# Residue replacements in a nanobody designed against a DUF6287 protein

The target was a DUF6287 domain-containing protein from Streptococcus.

Target sequence: MDWWKLYQHKSLSEVDLDIEAIENGDISTLVGTWRNGRGNELIINSDGTTGDGNRIKVIKNSSKKSGVPSVSLQSGHTSAAIGLFRIGFKNPMGDQSDSSRPRLIITQTAGNYKAESYYYRVEASDSQ

Starting nanobody, numbered sequentially along the chain: QVQLVESGGGLVQAGGSLRLSCAASGFTFSSYRLAWYRQAPGKEREWVAAIRKSESSTRYADSVKGRFTISRDNAKNTVYLQMNSLKPEDTAVYYCNVNTYPDAPGFNDYWGQGTQVTVSA

Structure prediction before any mutation:
């Protein structure tokens, strides 16, 4: 095994989602490119915009309202929830995600989501 | 910003052919399923064809099977609809569509402006 190949496959430590900070308007740990198992991407910019022209709206005390911390993804008059799953968090309705990683779910209903629906952070070079 | 721009519509006699194009931007084109819809005057918009990420994964409404072919060019971020053996009942505005959030189907879809296809008898 080439040493450079081993280094290429080694992941850096992931920064976890800071739920309290996000709920109070500091989305720095949410910024980045996220990809699900289907290859769908969400790019979240530091100014709260997304790469496809939508906007993040923070929800104060979101975890107290539903048990799943979240932000709102806004597009004109419509919205979806972005569920914020920190390392170790498990969806009480069932969880098919890799809980050793921070991940997102983008839906309009509570539920037990398919494994391929969860978005995981990717490096910029992997986002294509 | 997601944008879809259709082109290639026009007036054609029955039995003729047209090729529609939909140029896409503002998302990672190769990662998404795209579809064509159409809307005839006084009717509801109806699905026509869809293509998944793989170029060979296509589906068609029964009314167009064997006559229409959907395809994609991921290098050009473009989806096509080849329409052969056109009939007057194919007359409609044709729309390109993508949903970039498949697990939030009630969340806003993206649509092009449409391109008019008119098939004369």
């Amino acid at each position: 095994m080439d040493w450079w190949k081993l280094y290429q496959h080694k992941s850096l430590s992931e920064v976890d989602l800071d739920i309290e900070a996000i709920e109070n308007g500091d989305i720095s740990t949410l910024v980045g490119t996220w990809r699900n198992g289907r290859g769908n991407e969400l790019i979240i910019n530091s100014d709260g915009t997304t790469g496809d022209g939508n906007r993040i709206k923070v929800i104060k005390n979101s975890s107290k309202k539903s048990g799943v911390p979240s932000v709102s993804l806004q597009s004109g008059h419509t919205s979806a929830a972005i569920g914020l799953f920190r390392i170790g968090f498990k969806n009480p309705m069932g969880d098919q995600s890799d809980s050793s990683r921070p991940r997102l779910i983008i839906t309009q209903t509570a539920g037990n989501y398919k494994a391929e629906s969860y978005y995981y952070r990717v490096e910029a070079s992997d986002s294509q | 910003q997601v944008q879809l721009v259709e082109s290639g519509g026009g007036l054609v006699q029955a039995g003729g052919s047209l090729r529609l194009s939909c140029a896409a931007s503002g998302f990672t084109f190769s990662s998404y399923r795209l579809a064509w819809y159409r809307q005839a005057p006084g009717k509801e918009r109806e699905w026509v064809a869809a293509i998944r990420k793989s170029e060979s994964s296509t589906r068609y409404a029964d009314s167009v099977k064997g006559r229409f072919t959907i395809s994609r060019d991921n290098a050009k971020n473009t989806v096509y609809l080849q329409m052969n053996s056109l009939k007057p009942e194919d007359t409609a505005v044709y729309y390109c569509n993508v949903n970039t959030y498949p697990d939030a189907p009630g969340f806003n879809d993206y649509w092009g402006q449409g391109t008019q296809v008119t098939v004369s008898a």

All structures and outcomes described here were computed predictions, not experimental measurements.

## Y32F + P102F + Y110F

Relative to the starting design, Y32F + P102F + Y110F was predicted to bind much worse. Binder Y32 had hydrogen-bonded to the backbone of target E41 and, like P102, rested against target N40, while binder Y110 was peripheral. The mutant could not be placed reliably, perhaps because it lacked a tyrosine hydroxyl or proline's restraint on CDR3.

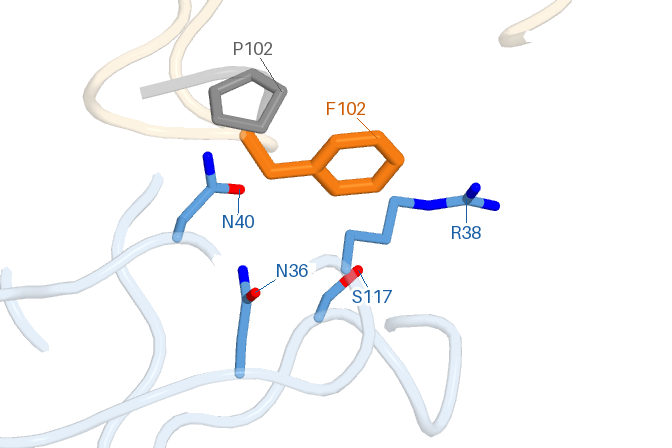
P102F beside target N36, R38, N40 and S117, with the old side chain gray, the new one orange and target residues blue. These views use one predicted model apiece and draw its polar contacts as dashes; a bond that most other predictions lack is treated as absent in the text.

## K53R + P102Y + A104G

For K53R + P102Y + A104G, predicted binding worsened greatly. Binder K53 had hydrogen-bonded to the backbone of target R38, and binder A104 had lain against target T107 and Q108. No dependable complex emerged. An aromatic ring again replaced binder P102, suggesting a shared cause without isolating it.

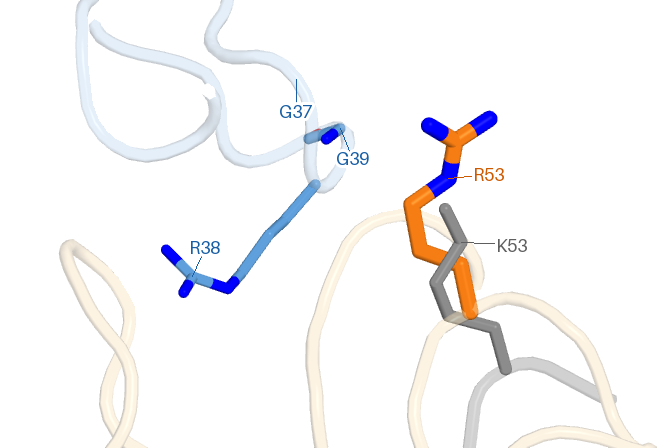
K53R near target G37, R38 and G39.

## S31T + F107N

The computed change in binding for S31T + F107N was a large decrease. Binder S31 had hydrogen-bonded to target G39 and N40, and binder F107 had covered target L73–S75 and T78–A80. The mutant's position was uncertain; a small, polar asparagine probably could not cover that broad patch.

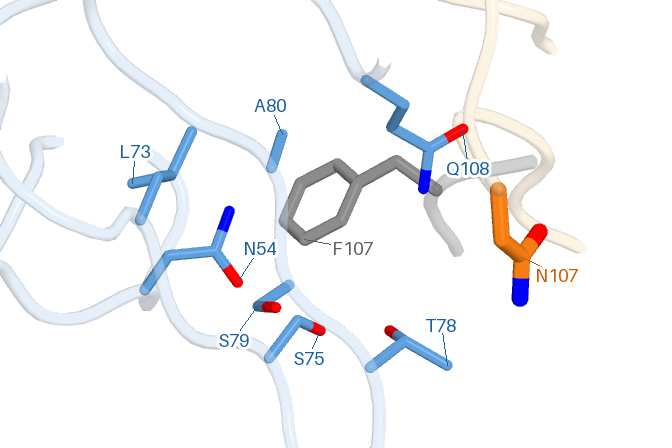
F107N, overlaid on the parent's pose, among target N54, L73, S75, T78, S79, A80 and Q108.

## D103Q + F107H

Judged against the parent sequence, still the starting design, D103Q + F107H had a far looser predicted hold. Binder D103 had formed a salt bridge with target R38 and a hydrogen bond with S117. Glutamine removed the charge, and histidine offered a smaller, more polar ring. Either could explain why no reliable arrangement was found.

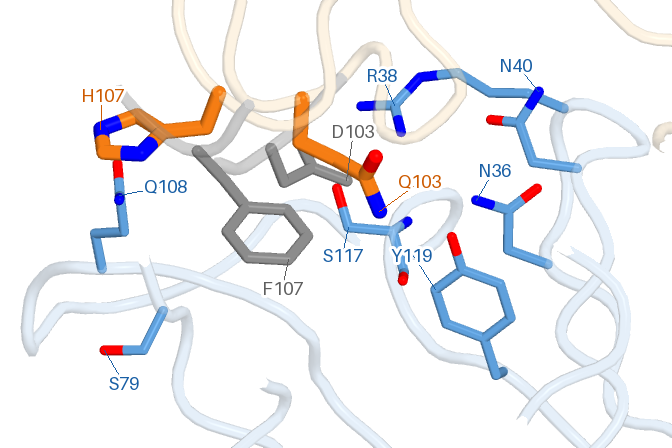
D103Q + F107H, overlaid on the parent's pose, near target R38, S79, Q108 and S117.

## T100Y + F107W + Y110R

Relative to the parent sequence, T100Y + F107W + Y110R was predicted to bind better. Binder W107 kept most of the phenylalanine's patch and reached target N54, but lost contact with target Q74 and a backbone hydrogen bond to Q108. Binder R110 hydrogen-bonded to target S75, while binder Y100 remained peripheral.

The nanobody also shifted. Its R33 gained a salt bridge with target E41, its Y32 moved from E41 to target D52 and G53, and its S31 lost a hydrogen bond to target N40. The larger ring or the new polar contacts may have helped. All three replacements were carried forward.

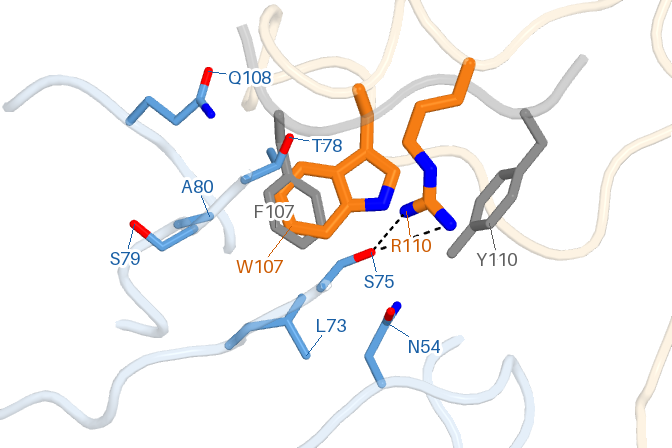
F107W + Y110R with target N54, L73, S75, T78, S79, A80 and Q108.

## N99A + D103E

With N99A + D103E, predicted binding improved greatly. Binder A99 stayed against target D52 without the asparagine's hydrogen bond. Binder E103 kept the links to target R38 and S117 and settled against T107, Y113 and S117, although backbone hydrogen bonds to target T107 and Q108 were absent from this model. Binder A104 gained contact with target I106. Glutamate's extra methylene plausibly improved the fit while preserving the charge, but neither replacement was tested alone. Both were retained.

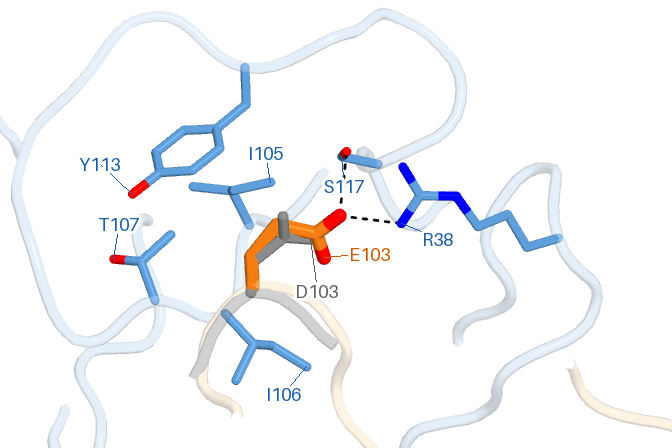
D103E among target R38, I106, T107, Y113 and S117.

## Y32R + S57K + R110K

Computed binding increased with Y32R + S57K + R110K. Binder R32 kept the tyrosine's contact with target G53 but not D52, and binder K57, like the serine, only grazed target Q128. Binder K110 lay against target H77, whereas the arginine had by then merely brushed target S75.

The benefit may have been partly indirect: binder R33 gained a backbone hydrogen bond with target G51, and binder R52 left target Q128 for T33 and I43. This mutant became the parent sequence.

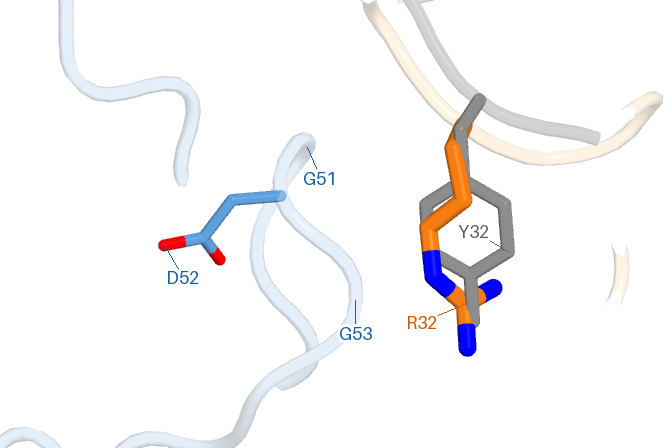
Y32R beside target G51, D52 and G53.

## K53P + E103W + A104S

The modelled hold of K53P + E103W + A104S was far looser than the parent's. Binder K53 had hydrogen-bonded to target Q128, binder E103 had paired with target R38, and binder A104 had touched target T107 and Q108. No trustworthy complex formed, possibly because bulky, neutral tryptophan could not replace the salt bridge.

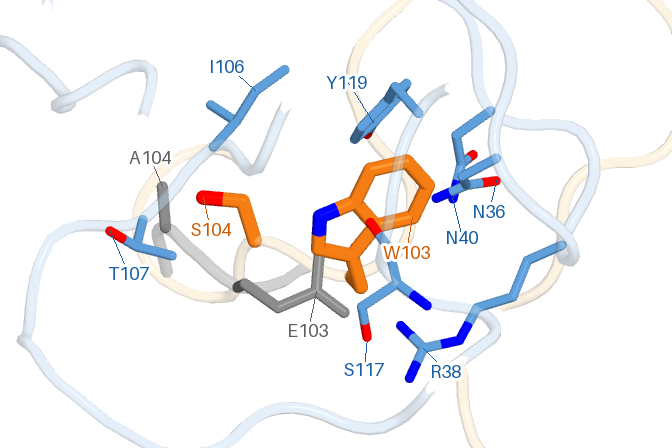
E103W + A104S, overlaid on the parent's pose, near target R38, I106, T107 and S117.

## Y101E + G106P + D109T

Relative to the parent sequence, Y101E + G106P + D109T was expected to bind much worse. Binder Y101 had nestled against target L42, L73 and I106 and hydrogen-bonded to D52, a nonpolar and acidic setting that probably disfavored glutamate. Proline may also have distorted the backbone where binder G106 bonded to target Q108. Binder D109 had been marginal. The mutant's placement remained unresolved.

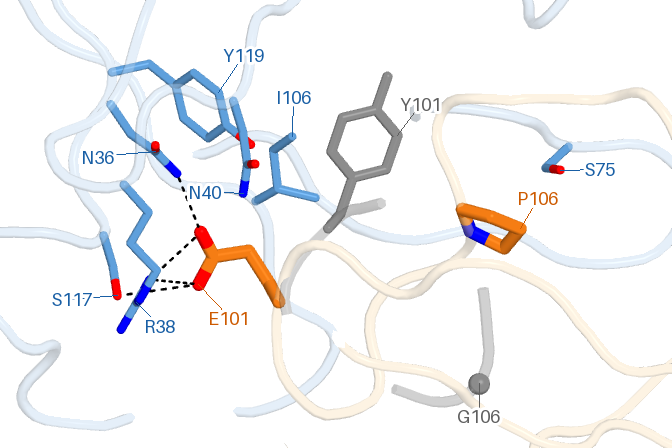
Y101E + G106P near target R38, N40, S75 and I106.

## A99N + Y101I + A104G

The verdict on A99N + Y101I + A104G was much weaker predicted binding. Isoleucine lacked the ring and hydroxyl of binder Y101, glycine removed a methyl group beside target T107, and asparagine returned beside target D52. Without a credible complex, these effects could not be separated.

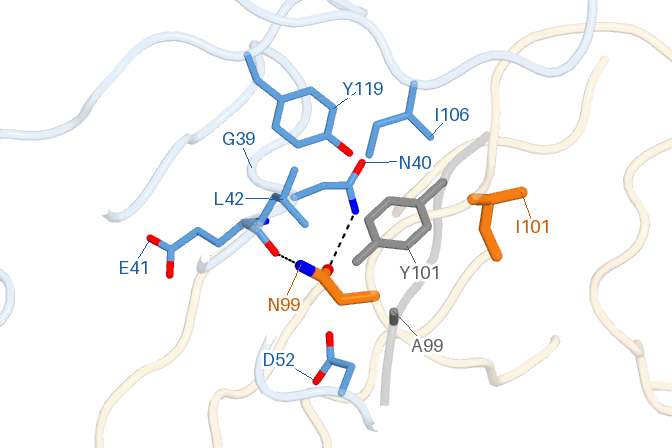
A99N + Y101I near target N40, L42, D52 and I106.

## Y100A + W107F + D109T

Computed binding fell sharply with Y100A + W107F + D109T. Binder W107 had spanned the patch around target L73, whereas binder Y100 and D109 had only skimmed the surface. The mutant could not be positioned with confidence. Since phenylalanine had served in the starting design, the contacts did not fully explain the loss.

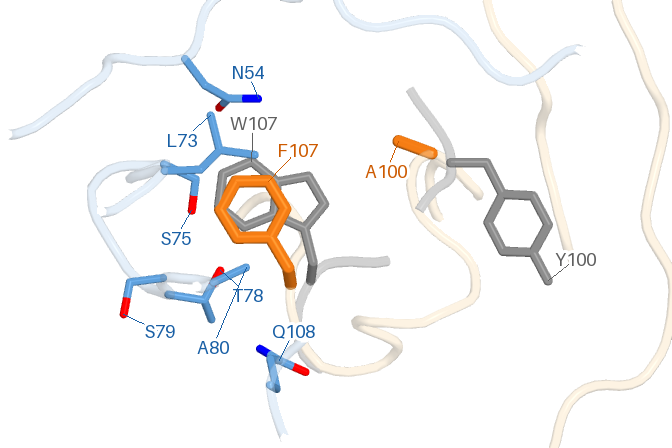
Y100A + W107F with target N54, L73, S75, T78 and S79.

## K53T + R59N + P105S

Judged against the parent sequence, K53T + R59N + P105S had a far looser predicted grip. Binder R59 had formed a salt bridge with target E41 and a hydrogen bond to the G39 backbone; the asparagine only grazed target R35. Binder T53 lost the lysine's bond to target Q128, binder S105 made no stable contact, and binder G106 lost its bond to target Q108. The missing CDR2 contacts probably contributed.

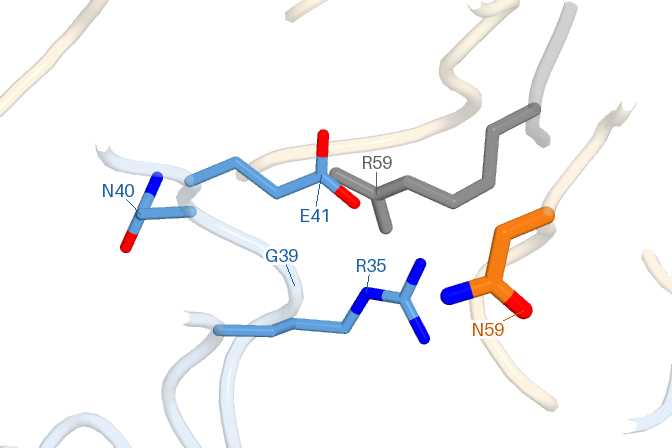
R59N beside target R35, G39, N40 and E41.

## R52N + Y101H + G106S

Compared with the parent sequence, R52N + Y101H + G106S was predicted to bind far worse. Binder R52 had paired with target E41 and contacted T33 and I43. Asparagine lacked its charge and reach, histidine probably suited the nonpolar patch at target L42 less well, and serine may have restricted CDR3. No reliable binding mode emerged.

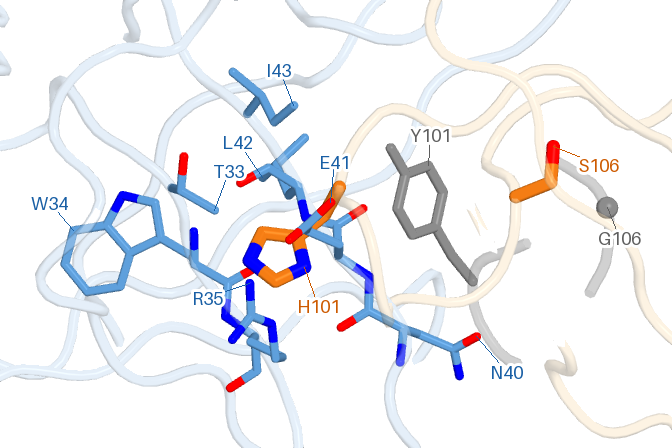
Y101H + G106S, overlaid on the parent's pose, with target T33, R35, E41, L42 and I43.

## R52K + A99S + G106R

For R52K + A99S + G106R, modelled binding worsened markedly. Binder K52 kept the salt bridge with target E41 but lost T33 and I43, suggesting that charge alone was insufficient. Binder S99 and V98 lost contact with target D52, and binder R33 lost its bond to target G51. Binder R106 preserved the backbone bond to target Q108.

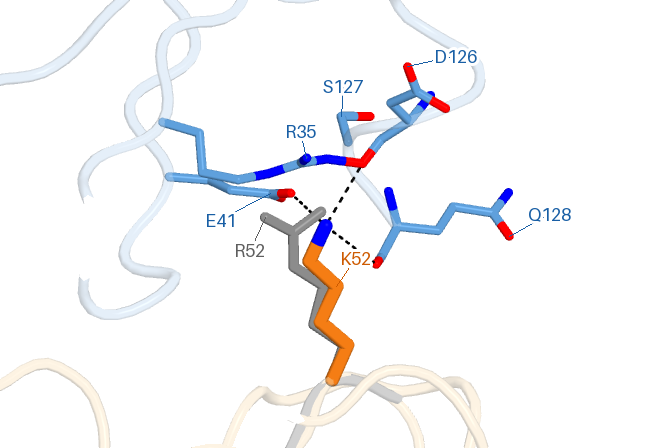
R52K, with the parent overlaid on the mutant's pose, near target R35, E41 and Q128.

## K57T + E103D + A104G

The computed effect of K57T + E103D + A104G was a large decrease in binding. Binder K57 had hardly touched the target, whereas binder E103 and A104 had both lain against target T107. The mutant's placement was uncertain; shortening these two neighbors may have loosened CDR3 despite the conserved charge.

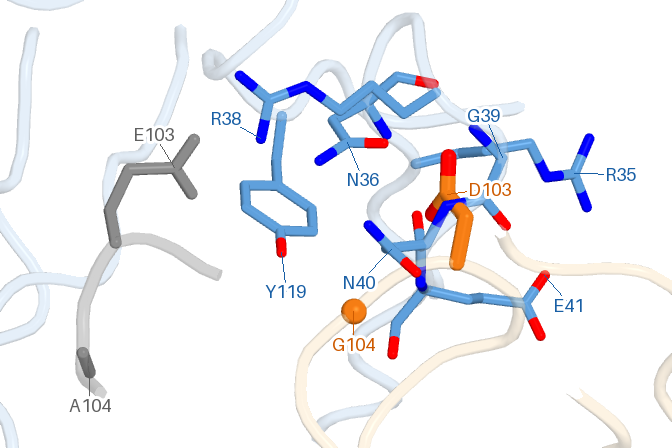
E103D + A104G, overlaid on the parent's pose, near target R38, N40 and Y119.

## R52V + A99P + P105K

Against the parent sequence, R52V + A99P + P105K had a much looser predicted hold. Valine could not reproduce the salt bridge to target E41. Adding a proline beside target D52 and removing one near target Q108 may also have reshaped CDR3, although no dependable structure was available to show this.

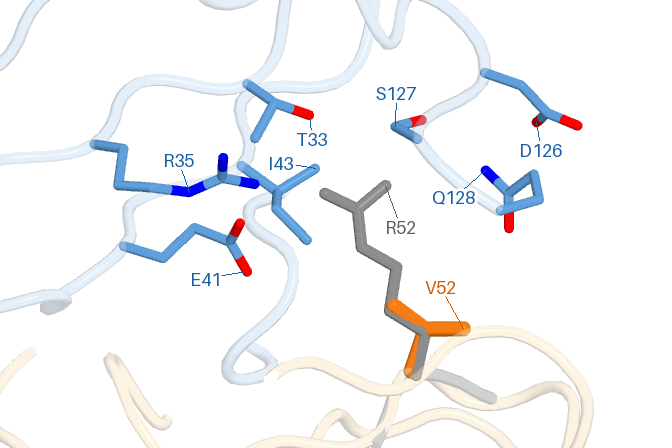
R52V, overlaid on the parent's pose, near target T33, R35, E41 and I43.

## Y32R + S57K + N99A + T100Y + D103E + F107W + Y110K

The best design combined these retained replacements. It gave a confidently modelled interface and was predicted to bind far better than the starting nanobody.

Final sequence: QVQLVESGGGLVQAGGSLRLSCAASGFTFSSRRLAWYRQAPGKEREWVAAIRKSESKTRYADSVKGRFTISRDNAKNTVYLQMNSLKPEDTAVYYCNVAYYPEAPGWNDKWGQGTQVTVSA

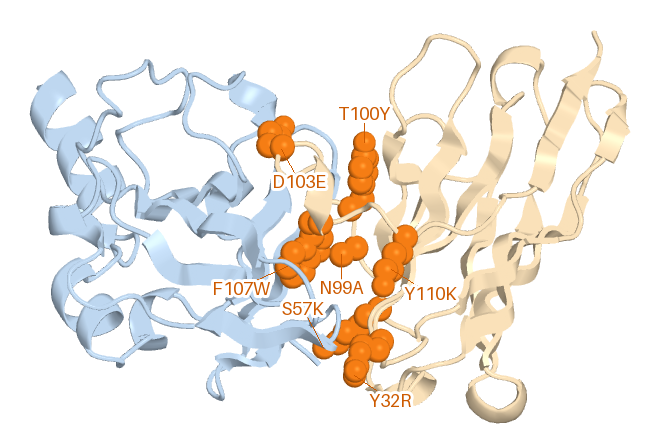
The final complex, with the target pale blue, the binder pale orange and side chains differing from the start as orange spheres.

In the binder's CDR3, the predictions favored tyrosine at 101 for target L42, L73, I106 and D52, glutamate at 103 for target R38 and S117, and a broad aromatic ring at 107 for the patch around target L73. Small residues at binder positions 99, 104 and 106 accompanied these anchors. Outside CDR3, the favored design directed arginines at 33, 52 and 59 toward target E41.

The predictions disfavored mutants that replaced binder Y101, shrank the ring at 107, neutralized or shortened the acid at 103, removed arginine at 52 or 59, or placed an aromatic residue at 102 or glycine at 104. Because replacements always came in groups, each positional preference remained an inference.